Side-chain replacements in an antibody Fv against a DUF4258 domain-containing protein

A phenylalanine on a loop of the target, a DUF4258 domain-containing protein from the Microgenomates group, lies against both the heavy and light chains of this antibody Fv. The site also includes other aromatic residues and a stretch rich in glutamates. All structures and binding outcomes here come from predictions of the interface, and none has been checked by experiment.

Target sequence: MKKIVYTKHAEGKLERLRRVGSKVSKNLVAETVFEPENIDFEIDYPKIIASRPLDKLHILRVVFRYEDDKIIIVTLYPARKGRYYESKKN

Starting design: VH: QVQLVQSGAEVKKPGASVKVSCKASGYTFTEYAIHWVRQAPGQGLEWMGYISSSGDYTKYHQNFKDRVTMTRDTSISTAYMELSRLRSDDTAVYYCARVMERNPFVPGFGYWGQGTTVTVSS VL: DIVMSQSPSSLSASVGDRVTITCKSSQSISDIGYKINFLAWYQQKPGKSPKLLIYWASTLASGVPDRFSGSGSGTDFTLTISSLQPEDFATYYCQQNYNGYTFGQGTKLEIK

Folding the sequences together gives this model.
């Protein structure tokens, strides 16, 4: 099993999101990485972007890289559904 | 040795519901999602959806979205798939499956249940 | 959904024959940077669960005989059985897991 490690920046993002009432957690981050609804290996190579629903209107995007059998969480942020991988029809 | 053991065959009438169970052993159940795939007689494999490792998130294929519910009970390492408002074309073998390993780079369903035959007839 | 199309839908062959099955995706399921093809092949015998044969388009799963091989990238993929054995008569499915989980419609390989 690959070990997940957070950068100081990613830890800070988690803290700020929790303070504003987001339901983001390290468990949700891990599920997004291992069980994504969408994953993009190319746009930010060598970083990978995994996405999964966060709430009714938003997805969670998790940016990570693979290093020495570890998964390094670089950053994460919420985004509106349909912006990145779903065609928004109305 | 990873095993997925499913509940037995079911015979149902149109309009009824069926709930198929999938009991997991040989791995940490809470680290993996459970996928459901069905196969109508003489037909191919059709992905139905999955329930996340925590059970907090489900993703259903559009063909089943209004009729399927996937759940899991971590206390007995068991996942469930319930399909409602059954029609005769829901007659199929229903499989649970798990990915080969917990890694976004390693694709494919390495482990499958034995299948549960559901027959819907009037 | 990413659509997976297999060809042929069925074929008949004899023990010892070389067999080739193709699978095409509606969009690329390959990552250029990591050089990963998100394509799996399964074998299914009547009354049995599918068995994973190949992942990453060309890597044999544990215990799979080396007469099976896979190739391809992007949208075009091939499963080859170099010398058919009696136990190879089955239905074969490709599957993408680049985004979502989609199976090809299957290729039934029958004894001639």
């Amino acid at each position: 099993m690959k070990k997940i490690v957070y950068t100081k920046h990613a830890e800070g993002k988690l803290e700020r999101l929790r303070r504003v009432g987001s339901k983001v957690s390290k468990n949700l981050v891990a599920e997004t990485v291992f069980e994504p609804e969408n994953i993009d290996f190319e746009i930010d190579y060598p970083k990978i972007i995994a996405s999964r629903p966060l709430d009714k209107l938003h997805i969670l995007r998790v940016v990570f890289r693979y290093e020495d059998d570890k998964i390094i969480i670089v950053t994460l942020y919420p985004a509106r559904k349909g912006r990145y991988y779903e065609s928004k029809k109305n | 040795q990873v095993q997925l053991v499913q509940s037995g065959a079911e015979v149902k009438k149109p309009g009824a519901s069926v709930k198929v169970s999938c009991k997991a052993s040989g791995y940490t159940f809470t680290e993996y999602a459970i996928h459901w795939v069905r196969q109508a007689p003489g037909q191919g494999l059709e992905w139905m959806g999955y329930i996340s490792s925590s059970g907090d998130y489900t993703k259903y294929h559009q063909n089943f979205k209004d009729r399927v519910t996937m759940t899991r009970d971590t206390s007995i390492s068991t996942a469930y798939m319930e399909l409602s408002r059954l029609r005769s074309d829901d007659t199929a073998v229903y499989y649970c499956a798990r990915v080969m390993e917990r890694n976004p780079f390693v694709p494919g369903f390495g482990y499958w249940g034995q299948g549960t035959t559901v027959t819907v007839s009037s | 959904d990413i659509v997976m199309s297999q060809s042929p839908s069925s074929l008949s062959a004899s023990v010892g024959d070389r067999v080739t099955i193709t699978c095409k995706s509606s969009q690329s399921i390959s990552d250029i940077g990591y050089k990963i093809n998100f394509l799996a092949w399964y074998q299914q015998k009547p009354g049995k669960s599918p068995k994973l044969l190949i992942y990453w388009a060309s890597t044999l799963a544990s215990g799979v005989p080396d007469r099976f091989s896979g190739s391809g990238s992007g949208t075009d993929f091939t499963l080859t059985i170099s010398s058919l054995q009696p136990e190879d008569f089955a239905t074969y499915y490709c599957q993408q897991n680049y985004n979502g989980y989609t199976f090809g419609q299957g290729t039934k390989l029958e004894i001639k």

Numbering runs sequentially along each chain, and binder residues are marked heavy or light. Each trial makes a replacement in the parent sequence, meaning the best design so far.

Trial 1. Problem: Does heavy D56S leave affinity intact? Solution: Predicted affinity actually increases. In CDR-H2, heavy Asp56 has no steady partner, whereas serine hydrogen-bonds to target Glu31. Both the new bond and the removal of a negative charge near that glutamate may help. The replacement joins the parent sequence.

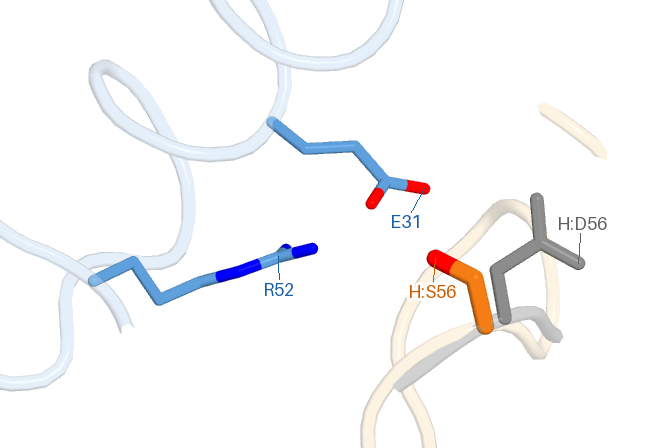
Heavy D56S with target Glu31 and Arg52, showing the old side chain in gray, the new one in orange and target residues in blue. The close-ups each come from a single predicted structure, whose polar contacts are dashed; the text follows the consensus of the predictions, so the two can differ.

Trial 2. Problem: Suppose light Y34T were present. Would the Fv be a poorer binder? Solution: Yes, a far poorer one, by prediction. In CDR-L1, light Tyr34 lies against target Phe41, Tyr45 and Ile48 and hydrogen-bonds to the backbone of target Pro46. Threonine, probably too short to reach, keeps none of this, and new contacts elsewhere do not compensate.

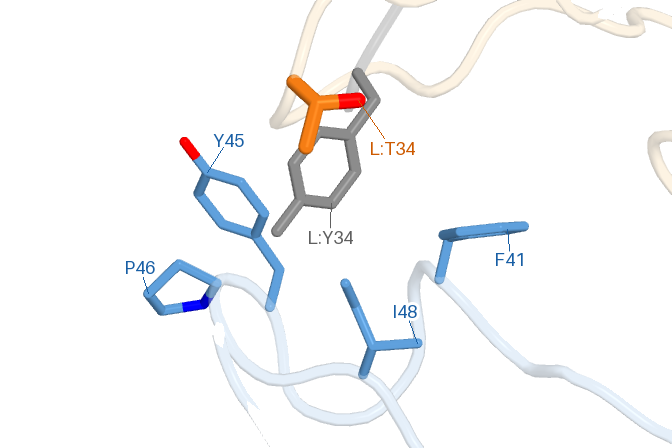
Light Y34T with target Phe41, Tyr45, Pro46 and Ile48.

Trial 3. Problem: If we introduce heavy R102I, should the binder improve? Solution: No, expect a steep decline. Heavy Arg102 in CDR-H3 rests on target Phe34, and with isoleucine the complex cannot be modelled reliably. A long, flexible side chain may cover this ring in a way that a short, branched one cannot.

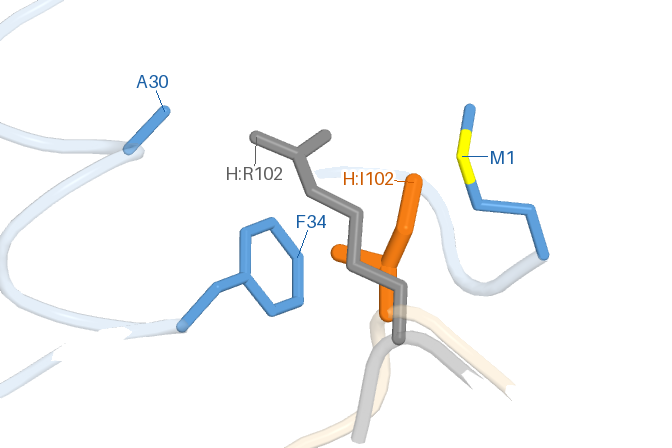
Heavy R102I with target Met1, Ala30 and Phe34.

Trial 4. Problem: Would swapping in light G33D be an upgrade for binding? Solution: No, a large predicted downgrade. Light Gly33 in CDR-L1 only grazes target Tyr45, yet the aspartate variant has no dependable placement. The side chain may distort the loop or add repulsion, since light Asp31 already sits near target Glu42.

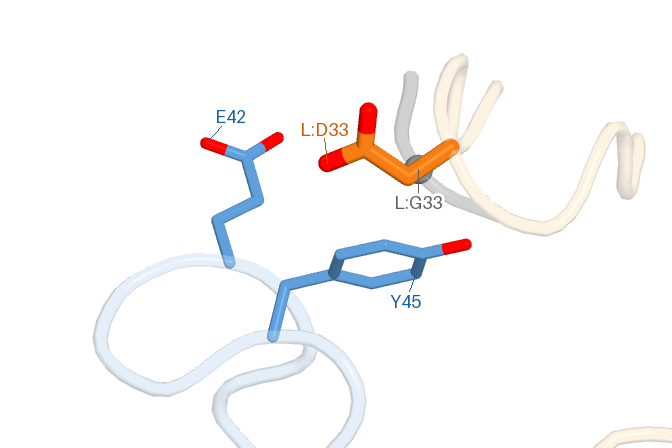
Light G33D with target Glu42 and Tyr45.

Trial 5. Problem: How does heavy E31D stack up against the parent sequence? Solution: Roughly level in computed binding. Either acid at this CDR-H1 position touches target Met1, so the difference in length seems unimportant. The parent sequence keeps its glutamate.

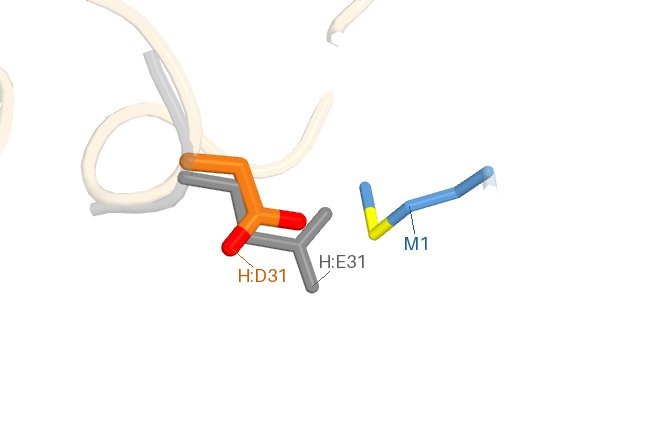
Heavy E31D beside target Met1.

Trial 6. Problem: Is light G33I a good or bad idea for binding? Solution: A bad one, as predicted binding drops. Where glycine only brushes target Tyr45, isoleucine presses against it and target Pro46. However, light Asp31 loses target Phe41, and light Tyr34 loses target Tyr45. Together with the aspartate result, this suggests that a side chain here disturbs how the loop sits.

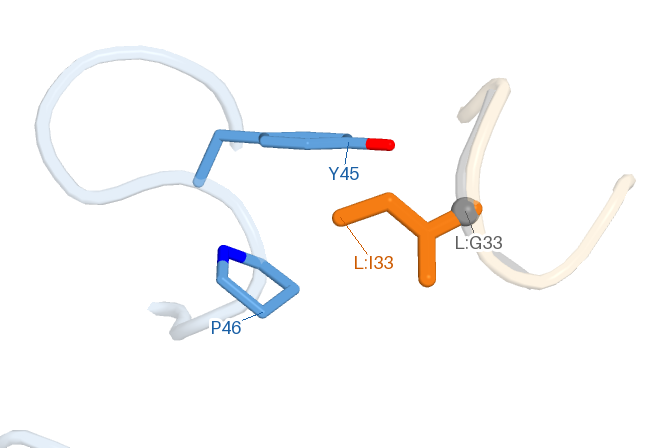
Light G33I with target Tyr45 and Pro46, the parent overlaid on the variant's pose.

Trial 7. Problem: Does heavy Y32F preserve affinity? Solution: Yes, modelled affinity is intact. Both rings at this CDR-H1 position make only glancing contact with target Glu35, so the hydroxyl appears dispensable. The replacement is not carried forward.

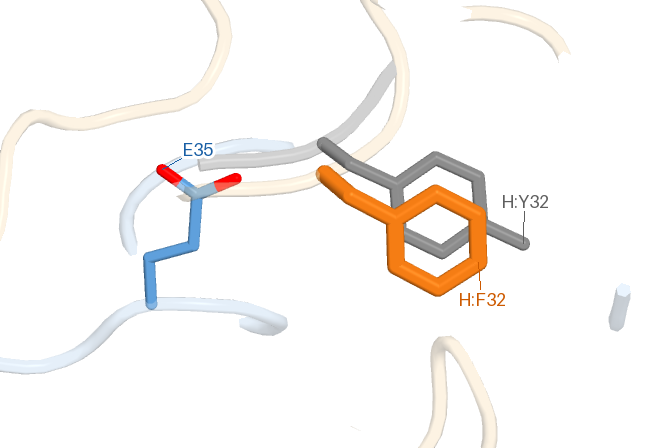
Heavy Y32F beside target Glu35.

Trial 8. Problem: With heavy K59Q present, would the Fv bind more poorly? Solution: Yes, it is predicted to bind much more poorly. Heavy Lys59 in CDR-H2 scarcely reaches target Glu37, but glutamine leaves the binding arrangement uncertain. The positive charge may matter, because attraction to an acidic surface needs no close packing.

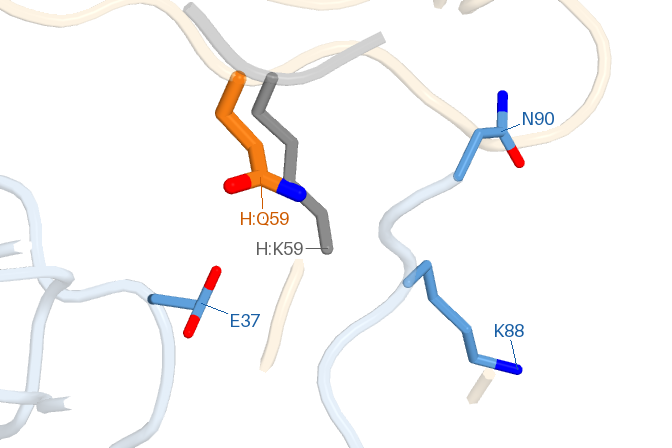
Heavy K59Q with target Glu37, Lys88 and Asn90.

Trial 9. Problem: Should we expect heavy S53H to improve the binder? Solution: No, expect a sharp decline. Heavy Ser53 in CDR-H2 hydrogen-bonds to target Glu31 and Glu35, and its backbone also bonds to the latter. Histidine yields no trustworthy complex, probably because its ring cannot fit where the small hydroxyl bridges the carboxylates.

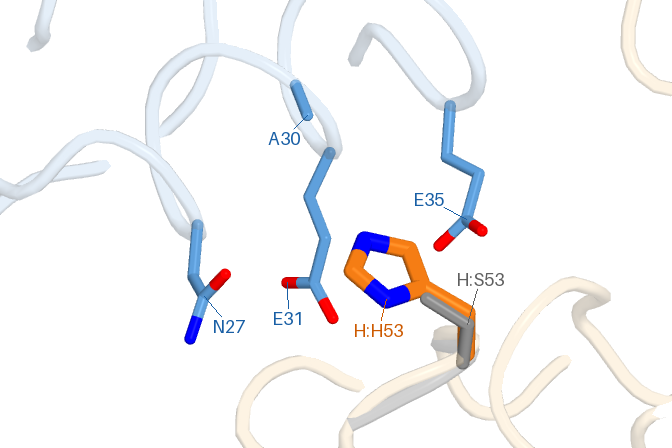
Heavy S53H overlaid on the parent's pose, with target Asn27, Ala30, Glu31 and Glu35.

Trial 10. Problem: Suppose heavy K59H is swapped in. Is that an upgrade? Solution: No, a predicted downgrade. Histidine contacts target Glu37 more fully than lysine does, and heavy Ala33 gains a backbone hydrogen bond to target Glu35, so the contacts do not explain the loss. Histidine is mostly neutral, however, and lost charge would fit the glutamine result too.

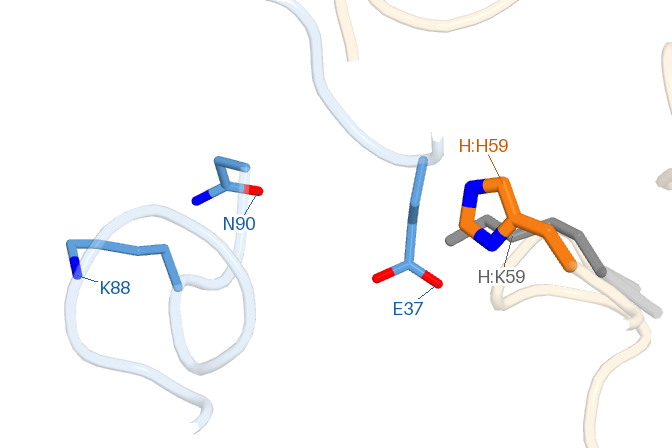
Heavy K59H with target Glu37, Lys88 and Asn90.

Trial 11. Problem: How does heavy S52D compare with the parent sequence? Solution: Far behind it in predicted binding. Heavy Ser52 in CDR-H2 lightly touches target Glu31, Glu35 and Arg52. With aspartate the Fv finds no reliable position, plausibly because a larger, negative group is forced close to the glutamates.

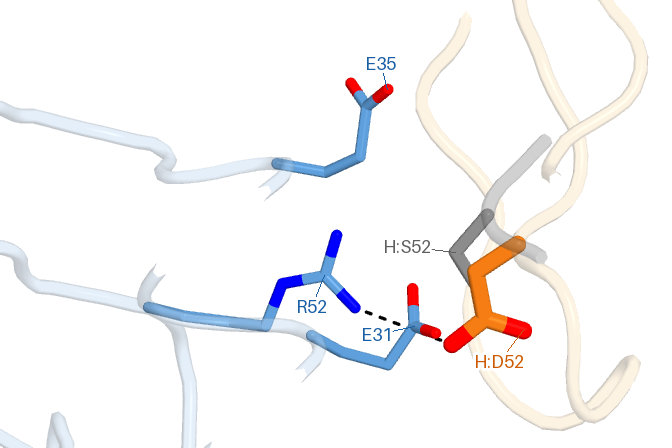
Heavy S52D with target Glu31, Glu35 and Arg52.

Trial 12. Problem: Is heavy S52Y a good or bad idea for binding? Solution: A bad one, with a large computed drop. Serine's faint contacts again give way to a poorly defined complex. Since neutral tyrosine fails as aspartate does, limited room is the simplest shared explanation.

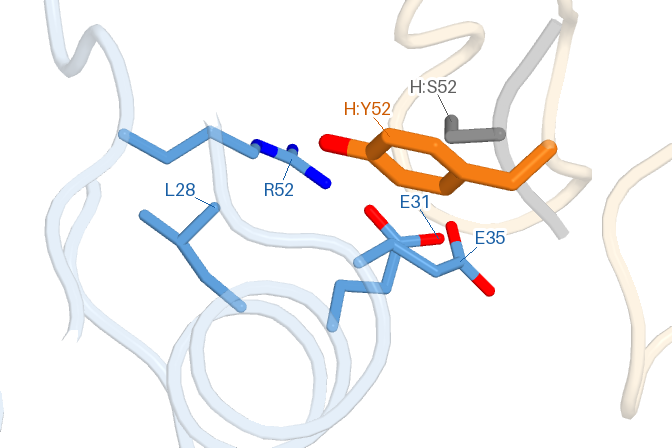
Heavy S52Y overlaid on the parent's pose, with target Leu28, Glu31, Glu35 and Arg52.

Trial 13. Problem: Does heavy S56W leave affinity intact? Solution: Modelled affinity in fact rises. Tryptophan gives up serine's hydrogen bond to target Glu31 and makes no lasting contact of its own, while heavy Pro104 in CDR-H3 gains contact with target Ile71. The local contacts do not explain the gain, which may be indirect. The parent sequence now carries heavy Trp56.

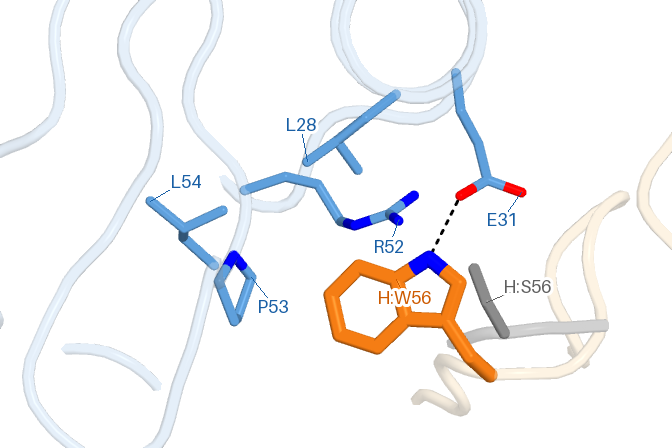
Heavy S56W with target Leu28, Glu31, Arg52, Pro53 and Leu54.

Trial 14. Problem: Suppose heavy S54R were present. Would the Fv be a poorer binder? Solution: Yes, it is expected to be far poorer. Heavy Ser54 in CDR-H2 hydrogen-bonds to target Glu31 through both backbone and side chain, and arginine gives no convincing complex. Opposite charge apparently cannot substitute for the close fit of a small hydroxyl.

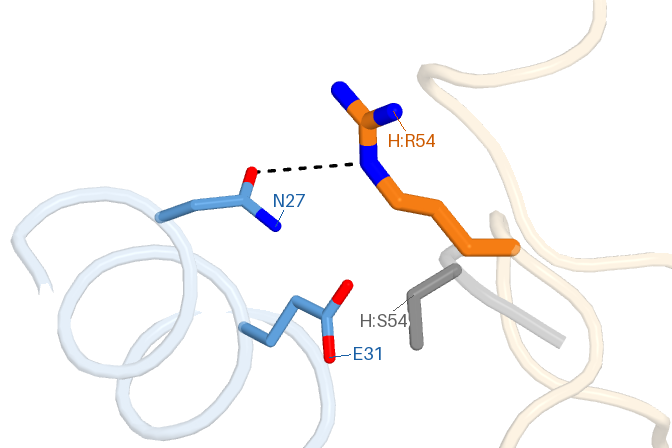
Heavy S54R with target Asn27 and Glu31.

Trial 15. Problem: If we introduce heavy F105H, should the binder improve? Solution: Yes, improvement is expected. Heavy Phe105 in CDR-H3 sits against target Phe41, Ile48 and Tyr66. Histidine lets go of the isoleucine but keeps the aromatic partners and adds a hydrogen bond to target Tyr66. That bond may outweigh the losses, which include heavy Ala33's packing against target Glu35 and light Gly33's backbone bond to target Tyr45. The replacement is carried forward.

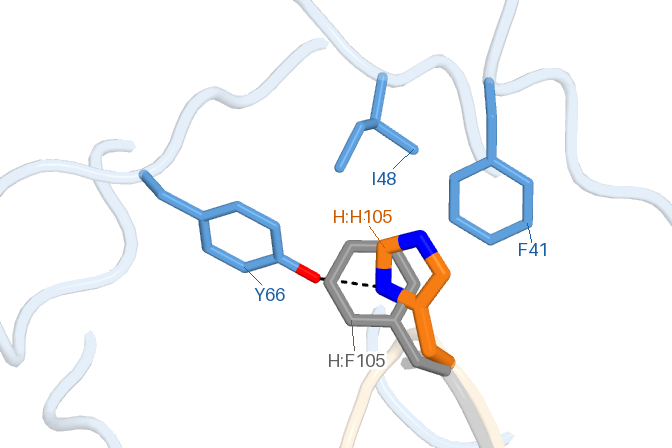
Heavy F105H with target Phe41, Ile48 and Tyr66.

Trial 16. Problem: Would swapping in heavy Y57D be an upgrade? Solution: No, a severe predicted downgrade. Heavy Tyr57 in CDR-H2 hydrogen-bonds to target Glu37 and leans on target Arg52 and Pro53. Aspartate holds none of them, and the Fv shifts on the target. It probably lacks the reach and flat surface needed, and the glutamate may repel it.

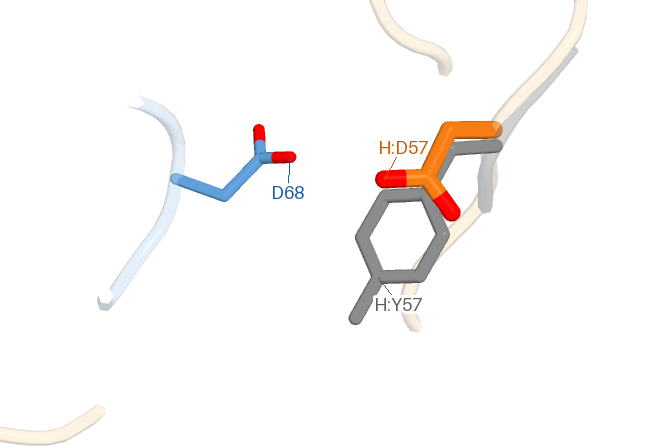
Heavy Y57D with target Asp68, the parent overlaid on the variant's pose.

Trial 17. Problem: How does heavy W56S stack up against the parent sequence? Solution: Ahead of it in predicted binding. Where tryptophan has no steady partner, serine restores the hydrogen bond to target Glu31, and light Gly33 regains its backbone bond to target Tyr45. Serine is kept. This reverses the order seen in trial 13, perhaps because heavy His105 is now present or because the predictions vary.

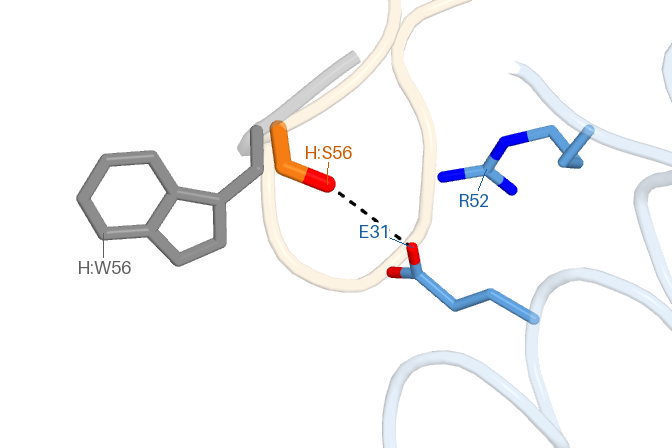
Heavy W56S with target Glu31 and Arg52.

The best design overall comes from trial 17 and differs from the start by heavy D56S/F105H. It ranks far above the start in predicted binding, and its interface is modelled with confidence.

Final design: VH: QVQLVQSGAEVKKPGASVKVSCKASGYTFTEYAIHWVRQAPGQGLEWMGYISSSGSYTKYHQNFKDRVTMTRDTSISTAYMELSRLRSDDTAVYYCARVMERNPHVPGFGYWGQGTTVTVSS VL: DIVMSQSPSSLSASVGDRVTITCKSSQSISDIGYKINFLAWYQQKPGKSPKLLIYWASTLASGVPDRFSGSGSGTDFTLTISSLQPEDFATYYCQQNYNGYTFGQGTKLEIK

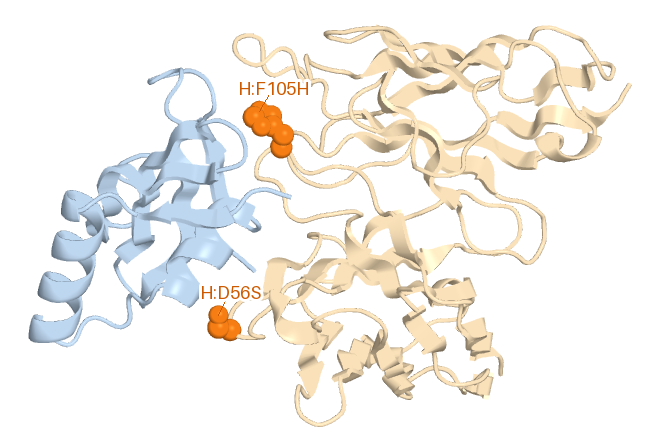
The final complex, with the target in pale blue, the binder in pale orange and the heavy D56S/F105H side chains as orange spheres.

Against target Glu31 and Glu35, the predictions favor small hydroxyl side chains at heavy positions 52, 53 and 54. Near target Glu37, they favor the long aromatic donor heavy Tyr57 and the positive charge of heavy Lys59. Heavy position 56 accepts serine or tryptophan, with serine preferred alongside heavy His105, and heavy positions 31 and 32 tolerate conservative replacements.

On the target's aromatic surface, the predictions favor heavy Arg102 against target Phe34, light Tyr34 against the loop around target Pro46, and a hydrogen-bonding ring, heavy His105, beside target Tyr66. They disfavor bulk or charge at heavy positions 52 to 54, a side chain at light position 33, and short substitutes for heavy Tyr57 or light Tyr34.